Improving an antibody Fv against an archaeal NFYB/HAP3 subunit

The starting design is an antibody Fv, made of heavy chain (HC) and light chain (LC) variable domains, modelled on a largely helical surface of an archaeal NFYB/HAP3 family transcription factor subunit. Every structure and binding change described here is computed, and none has been confirmed by measurement.

Target sequence: MAEIPIAAADRIIRNVTGLRVGVDAAAALVEVLEKKGSQLSIEAGKLSKHARRKTVKADDIKLAAERLGM

Starting design: VH: QVQLVQSGAEVKKTGSSVKVSCKASGYNFDYTFLHWVRQAPGQALEWMGHFIIIYDVTKYNDKFKGRVTLTVDRSMSTAYMELSSLRSEDTAMYYCKTTIKGGAYWGQGTMVTVSS VL: DIVMTQSPDSLAVSLGERATINCKSSQSLLDINGVINHLTWYQQKPGQPPKLLIYWGSRRASGVPDRFSGSGSGTDFTLTISSLQAEDVAVYYCQNDSLLSETFGQGTKVEIK

Predicted structure:
Amino acid sequence: MAEIPIAAADRIIRNVTGLRVGVDAAAALVEVLEKKGSQLSIEAGKLSKHARRKTVKADDIKLAAERLGM
Amino acid sequence: QVQLVQSGAEVKKTGSSVKVSCKASGYNFDYTFLHWVRQAPGQALEWMGHFIIIYDVTKYNDKFKGRVTLTVDRSMSTAYMELSSLRSEDTAMYYCKTTIKGGAYWGQGTMVTVSS
Amino acid sequence: DIVMTQSPDSLAVSLGERATINCKSSQSLLDINGVINHLTWYQQKPGQPPKLLIYWGSRRASGVPDRFSGSGSGTDFTLTISSLQAEDVAVYYCQNDSLLSETFGQGTKVEIK
Repeated sequence: MAEIPIAAADRIIRNVTGLRVGVDAAAALVEVLEKKGSQLSIEAGKLSKHARRKTVKADDIKLAAERLGM
Repeated sequence: QVQLVQSGAEVKKTGSSVKVSCKASGYNFDYTFLHWVRQAPGQALEWMGHFIIIYDVTKYNDKFKGRVTLTVDRSMSTAYMELSSLRSEDTAMYYCKTTIKGGAYWGQGTMVTVSS
Repeated sequence: DIVMTQSPDSLAVSLGERATINCKSSQSLLDINGVINHLTWYQQKPGQPPKLLIYWGSRRASGVPDRFSGSGSGTDFTLTISSLQAEDVAVYYCQNDSLLSETFGQGTKVEIK
């Protein structure tokens, strides 16, 4: 089961493009977003732990994104 | 474009200290690591430590036994490496480097020569 | 700390022939989700700072010729130059680019035979 709702991905595509959105397009976007989100979250968790914290903060996500080229 | 510009060559006596600067431009300094790496003549690259700018956190290579101090001036986008109690074996080229967006960028190097 | 060991220490290869450099780490450099190997390859020519060749074990940096490739995963990595050119004479370093350690291998000098 995907963590990101397909409907949310549908709205993102529709709002940006103004086009009709196929179910397969929205599902494909969810897959891409979740894969990138997992990569970011793993890196951010390492950064939080490196800073001796048990909570992932916004700066961890931002720093992870920069390190991973996102 | 990403650019790291280091201060000029230094000649120092044993027992003294050296402070090398590294001025960054062309990217968001705050959301990066700033690393210091040295290379003695004819020798391998040796990691000295890093500074995680937004965290204000450092990690040092224990080999230097507390002789290295890394600092930054965020307003000037400049990092500093200070090596104290210099020895002749500290004669080396000192580099700053950063890693951003899947790339690695190095300063031009600062030659530090230590003599008695 | 993670120890990085390269082999060979030096290598002489004829122009147009394949050069192969190995790098081993004392601990796995692969992310927990099995996607990214935190292994970087650098090329360094005399009098110059190192130049990034390969990141994440296998991704070529921008502007790096196709003859350079990285392979391997976990603890065992290989840099291959498929057809050595005169301009490829340099020292090559692998580096652990993880938060746990940021150590370099001892370097491999590549020369024309």

Numbering is sequential along each chain and follows no antibody scheme. Binder residues are marked HC or LC, and unmarked residues belong to the target.

In the heavy chain, HC Y31 hydrogen-bonds to D59 and lies against K62 and L63, while HC F33 rests on L47, L63 and R67. HC Y55 covers L47, A51 and L63 and hydrogen-bonds to D60. HC I52 meets H50, and HC K101 pairs its backbone with that of E66. In the light chain, LC D31 forms a salt bridge with K46, and LC I32 and LC N33 sit on I42. LC W56 contacts L68, and LC L99 leans on K46 and L47. This design is the first running best.

1. HC K101R replaces a CDR-H3 lysine that touches G69 and shares a backbone hydrogen bond with E66. Predicted binding is essentially unchanged, and the running best stays. Arginine keeps the bond but loses the G69 contact. A bond made by the main chain probably depends little on which side chain is attached.

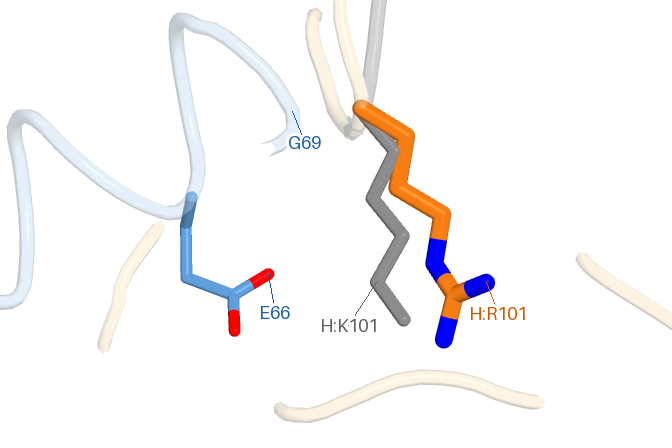
HC K101R is shown with E66 and G69, with the old side chain in gray, the new one in orange and target residues in blue. Only one of the repeated predictions is pictured each time, with dashes for its possible hydrogen bonds; the text follows the consensus of the predictions, so the two can differ.

2. HC I54V shortens a CDR-H2 isoleucine that only grazes D59. Computed binding stays about level, so the replacement is not kept. Valine sits more closely against D59, but a small hydrocarbon group probably has little to gain from an aspartate.

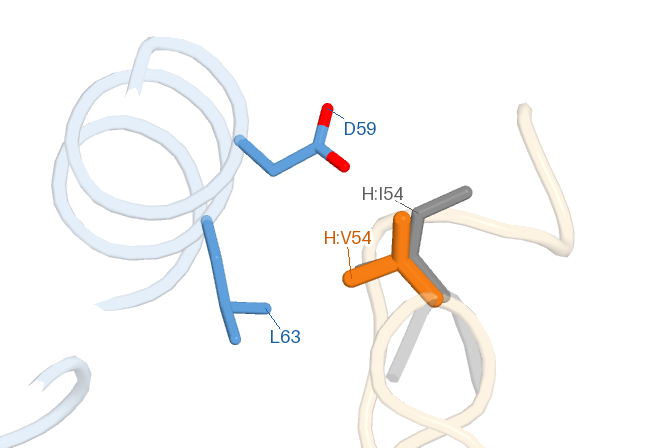
HC I54V is shown with target residues D59 and L63.

3. HC F33A + HC G102S removes the ring resting on L47, L63 and R67, and adds a side chain to a CDR-H3 glycine that skims R67 and G69. Predicted binding is about the same, and neither is kept. Alanine makes no steady contact, while serine hydrogen-bonds to the backbones of R67 and L68. New hydrogen bonds also link HC K101 to R67 and LC N33 to S38. These gains may offset the lost packing, so the result does not show that the ring is dispensable.

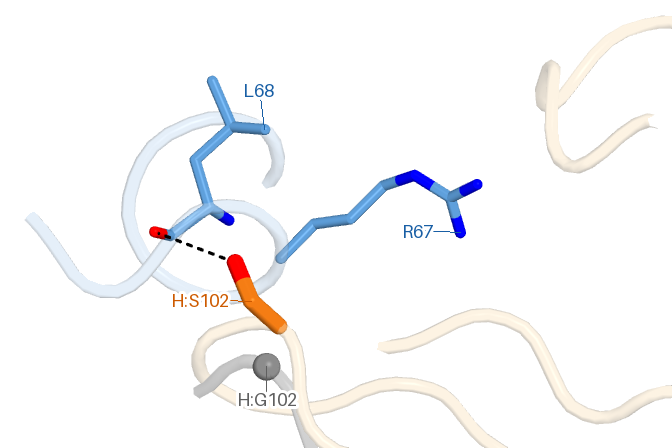
HC G102S is shown with target residues R67 and L68.

4. HC Y31T + HC Y55K + LC L99N changes the tyrosines bonded to D59 and D60, along with the CDR-L3 leucine on K46 and L47. The variant is predicted to destabilize the complex severely and is dropped. It has no reliable pose from which to read contacts. Putting polar groups in place of so much cover over L47 and L63 is a plausible cause, though no single replacement can be blamed.

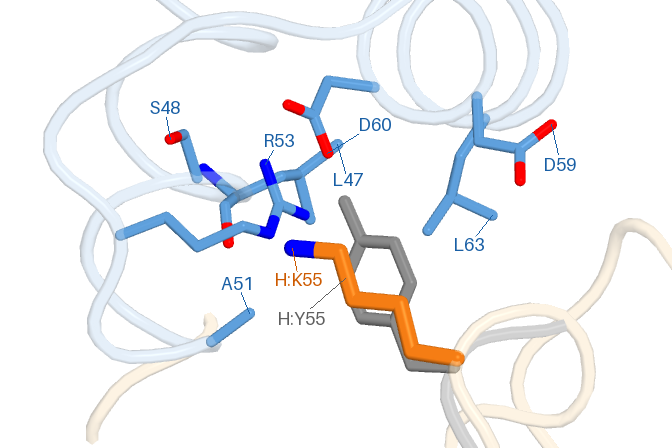
HC Y55K is shown with L47, S48, A51, R53, D59, D60 and L63, with the variant laid onto the earlier design's pose.

5. HC F33H + HC K101R alters the CDR-H1 ring on L47, L63 and R67 and the lysine beside E66 and G69. Computed binding goes down sharply, and the running best stands. The variant cannot be placed with confidence. Since HC K101R alone is neutral, suspicion falls on histidine. Alanine is tolerated here in variant 3, albeit with a different partner, so the trouble may be a polar ring among leucines and an arginine more than the loss of phenylalanine.

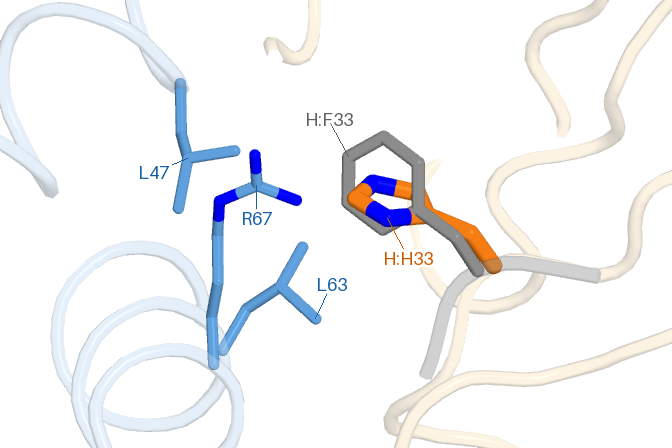
HC F33H is shown with target residues L47, L63 and R67.

6. HC G102L puts a branched side chain on the glycine that skims R67 and G69. It is predicted to stabilize the complex and joins the running best. Leucine lies against L68 and G69, and the HC K101 backbone still bonds to E66, though no longer to its backbone. The likely gain is burial of nonpolar surface that glycine cannot reach.

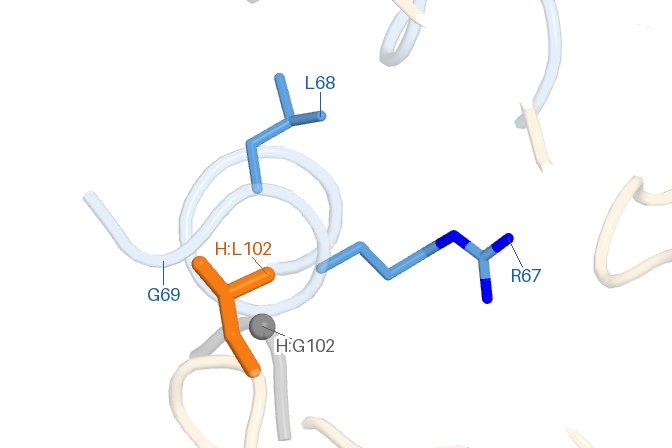
HC G102L is shown with target residues R67, L68 and G69.

7. HC I52Y + HC I54K + HC K101Y replaces the isoleucine on H50, the isoleucine brushing D59 and L63, and the lysine bonded to E66. Predicted binding is far weaker, and all are discarded. Larger side chains may crowd CDR-H2 against the target, but without a trustworthy pose the cause remains open.

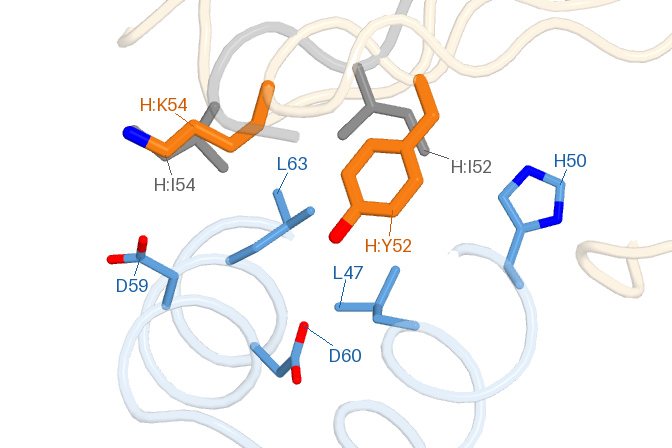
HC I52Y + HC I54K is shown with target residues L47, H50, D59, D60 and L63.

8. HC K101N gives a short, neutral side chain to the residue whose backbone bonds to E66. Computed binding hardly moves, and the running best keeps its lysine. Asparagine preserves the bond, while a contact between HC K59 and H50 disappears. Positive charge appears unnecessary at HC position 101, even beside a glutamate.

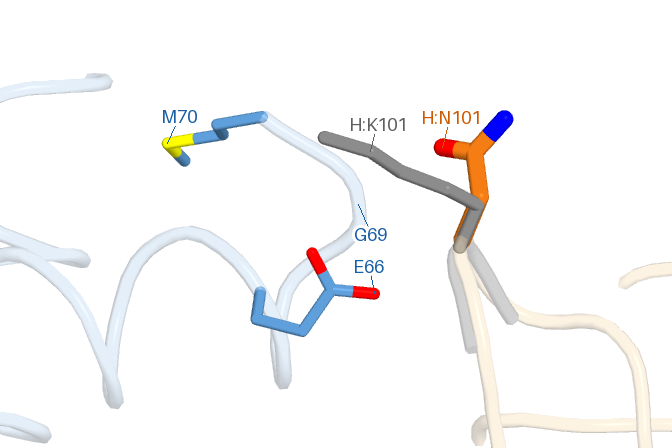
HC K101N is shown with target residues E66, G69 and M70.

9. HC I100L + LC N33L + LC L99T changes an isoleucine grazing E66, the asparagine on I42 and the leucine on K46 and L47. Predicted binding is roughly unchanged, and none is carried forward. HC L100 settles against E66 and LC L33 spreads over S38, Q39 and I42, but LC T99 has no steady contact. Its neighbours move in, with LC S98 bonding to K46 and LC L100 reaching L47 and H50. Gains and losses may cancel.

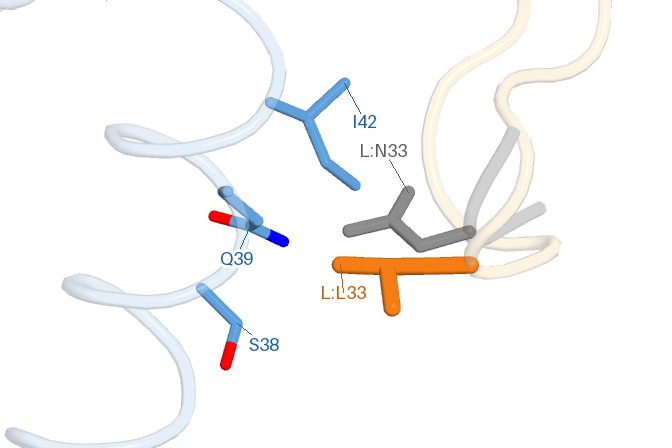
LC N33L is shown with target residues S38, Q39 and I42.

10. HC I54V is tried with HC L102 now present, trimming the isoleucine that brushes D59 and L63. It has no clear effect on predicted binding and is left out. Valine again rests on D59, a reminder that an added contact need not be a useful one.

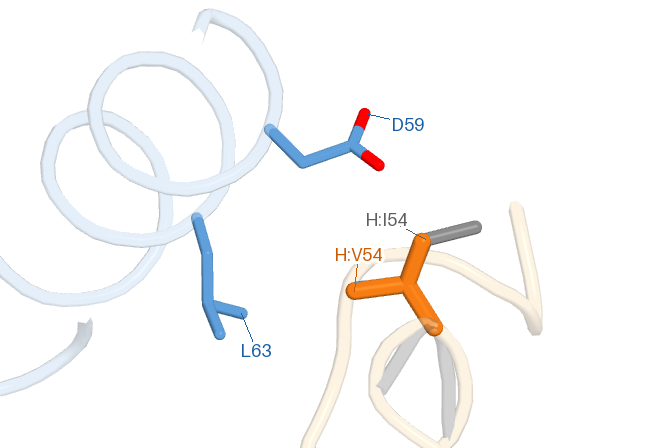
HC I54V is shown beside D59 and L63 of the target.

11. LC G34L replaces a CDR-L1 glycine that has no steady contact with the target. Computed binding goes up, and the variant becomes the running best. Leucine lies on Q39 and I42, and the salt bridge from LC D31 to K46, seen in the starting design, reappears. LC I32 leaves I42, and HC I52 and HC K59 ease off H50. As in variant 6, a leucine probably helps by covering surface that glycine leaves open.

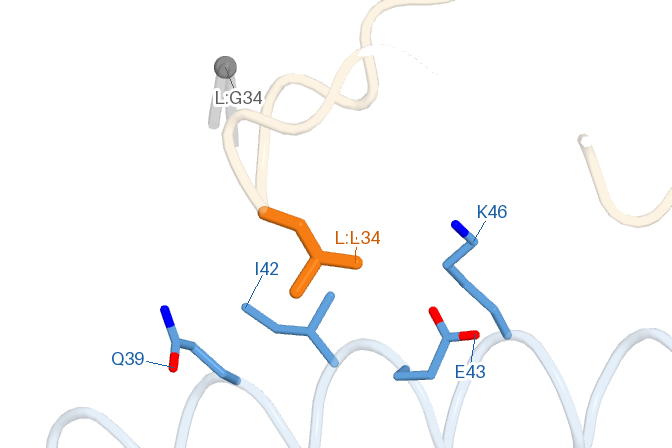
LC G34L is shown with Q39, I42, E43 and K46, with the old binder laid onto the new pose.

12. HC I54Y + HC I100M + LC D97N changes an isoleucine now resting on D59, another grazing E66, and an aspartate just within reach of R67. The combination is predicted to impair binding greatly and is rejected. No dependable pose emerges. Bulk at HC position 54 would fit both this result and variant 7, but neither isolates it, and losing a negative charge near R67 could also matter.

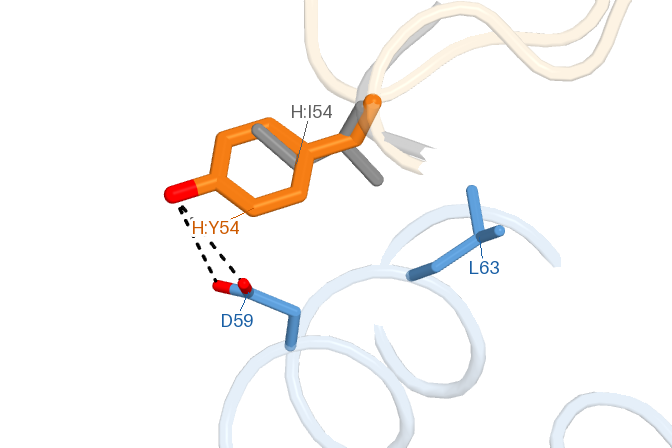
HC I54Y is shown with target residues D59 and L63.

13. HC I52S + LC L99F replaces an isoleucine lightly touching H50 and L63, and the leucine now on K46, L47 and H50. Predicted binding is reduced, so the running best is retained. Serine hydrogen-bonds to H50, and phenylalanine keeps the leucine's partners while adding R67. Among other shifts, HC F33 loses R67, LC L34 loses I42, and LC H38 loses a hydrogen bond to K46. The new contacts may come at the cost of better ones nearby.

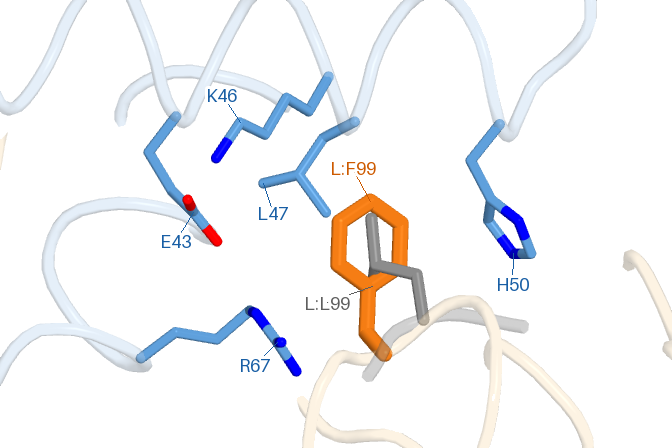
LC L99F is shown with target residues E43, K46, L47, H50 and R67.

14. HC Y55R replaces the CDR-H2 tyrosine that covers L47, A51 and L63 and bonds to D60. Computed binding goes down, and tyrosine stays. Arginine forms a salt bridge with D60, but it gives up the ring's packing and comes close to the positive charge of R53. The salt bridge apparently cannot repay those costs.

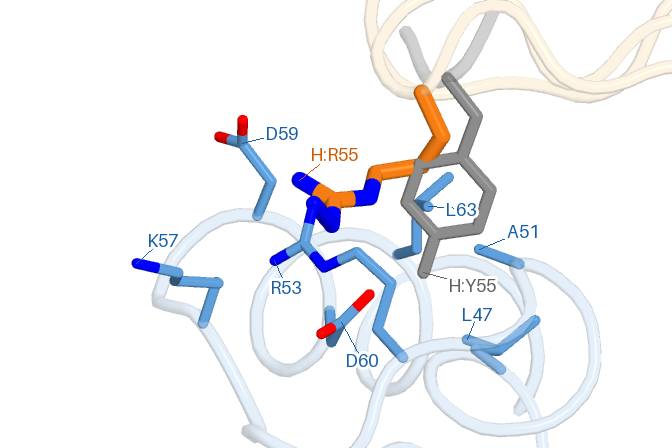
HC Y55R is shown with target residues L47, A51, R53, K57, D59, D60 and L63.

15. HC Y55F + LC D97G + LC L99P removes the hydroxyl bonded to D60, the aspartate near R67, and the leucine on K46, L47 and H50. Predicted binding is weaker, and the variant is set aside. Phenylalanine retains the ring's packing without the hydrogen bond, glycine remains marginal, and proline contacts only R67. LC W56 also loses L68, while LC L34 shifts from I42 to L68. The missing bond and the disturbed light chain contacts could each contribute.

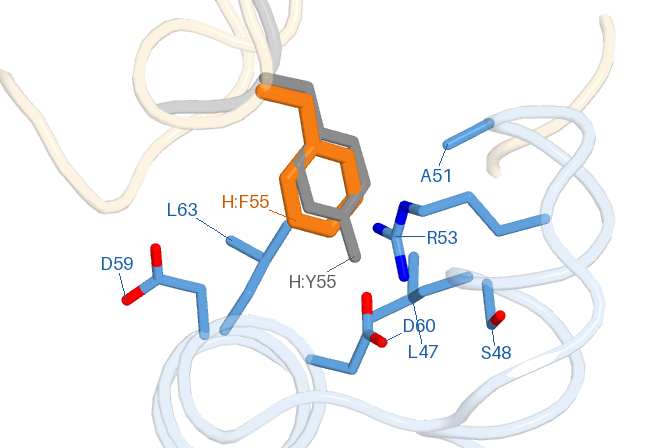
HC Y55F is shown with target residues L47, S48, A51, R53, D59, D60 and L63.

16. HC I100V + HC K101N + LC N33E changes the isoleucine grazing E66, the lysine bonded to it, and the CDR-L1 asparagine on I42. Predicted binding is improved, and all three enter the running best. The heavy chain replacements meet E66 as before. Glutamate keeps the I42 contact and adds a salt bridge to K46, which loses its bond to LC H38. That bridge is a plausible source of the gain, especially as HC K101N is neutral in variant 8, but LC N33E is never tested alone.

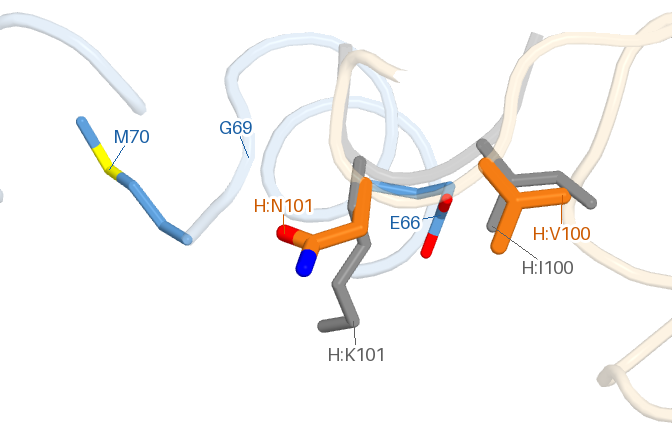
HC I100V + HC K101N is shown with target residues E66, G69 and M70.

17. HC V57L + HC T58S changes neighbouring CDR-H2 residues, neither in steady contact with the target. The pair is predicted to stabilize the complex, and both are kept. Leucine reaches A51, while serine still makes no lasting contact. The longer side chain may extend the nonpolar patch beside HC Y55, although an effect of serine on the loop cannot be excluded.

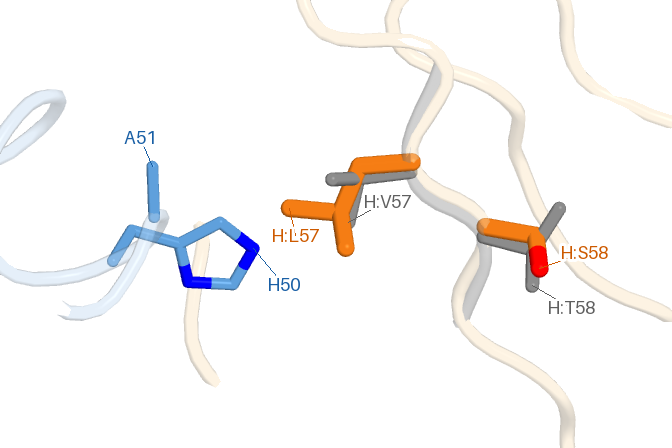
HC V57L + HC T58S is shown with target residues H50 and A51.

The best design overall is variant 17, which carries HC V57L + HC T58S + HC I100V + HC K101N + HC G102L + LC N33E + LC G34L. Its predicted binding is far stronger than that of the starting design, and its interface is modelled with confidence.

Final design: VH: QVQLVQSGAEVKKTGSSVKVSCKASGYNFDYTFLHWVRQAPGQALEWMGHFIIIYDLSKYNDKFKGRVTLTVDRSMSTAYMELSSLRSEDTAMYYCKTTVNLGAYWGQGTMVTVSS VL: DIVMTQSPDSLAVSLGERATINCKSSQSLLDIELVINHLTWYQQKPGQPPKLLIYWGSRRASGVPDRFSGSGSGTDFTLTISSLQAEDVAVYYCQNDSLLSETFGQGTKVEIK

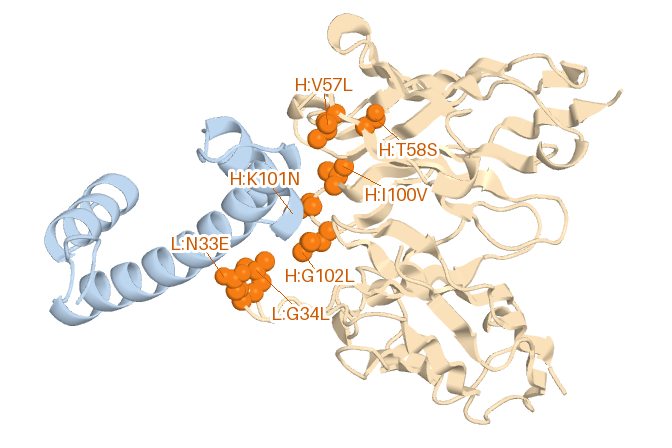
The final complex is shown with the target in pale blue, the binder in pale orange and the side chains that differ from the start as orange spheres.

Against this target, the predictions favor aromatic side chains over the patch around L47 and L63. HC Y31, HC F33 and HC Y55 supply them, with the tyrosines also hydrogen-bonding to D59 and D60. LC L99 covers K46, L47 and H50, and LC W56 rests on L68. Around this core, leucine is favored where a smaller residue falls short of the target. The evidence is clearest for HC L102 on L68 and G69 and for LC L34 on Q39 and I42, and is less direct for HC L57 on A51. The acidic LC D31 and LC E33 suit K46. HC position 101 bonds through its backbone and accepts lysine, arginine or asparagine.

The predictions argue against trading the HC Y55 ring for a positive charge near R53, and probably against histidine at HC position 33. Larger residues at HC position 54, and phenylalanine or proline at LC position 99, also call for caution, though they are tested only in combinations. Overall, the models favor extending nonpolar contact at the rim while leaving the aromatic core and its hydrogen bonds in place.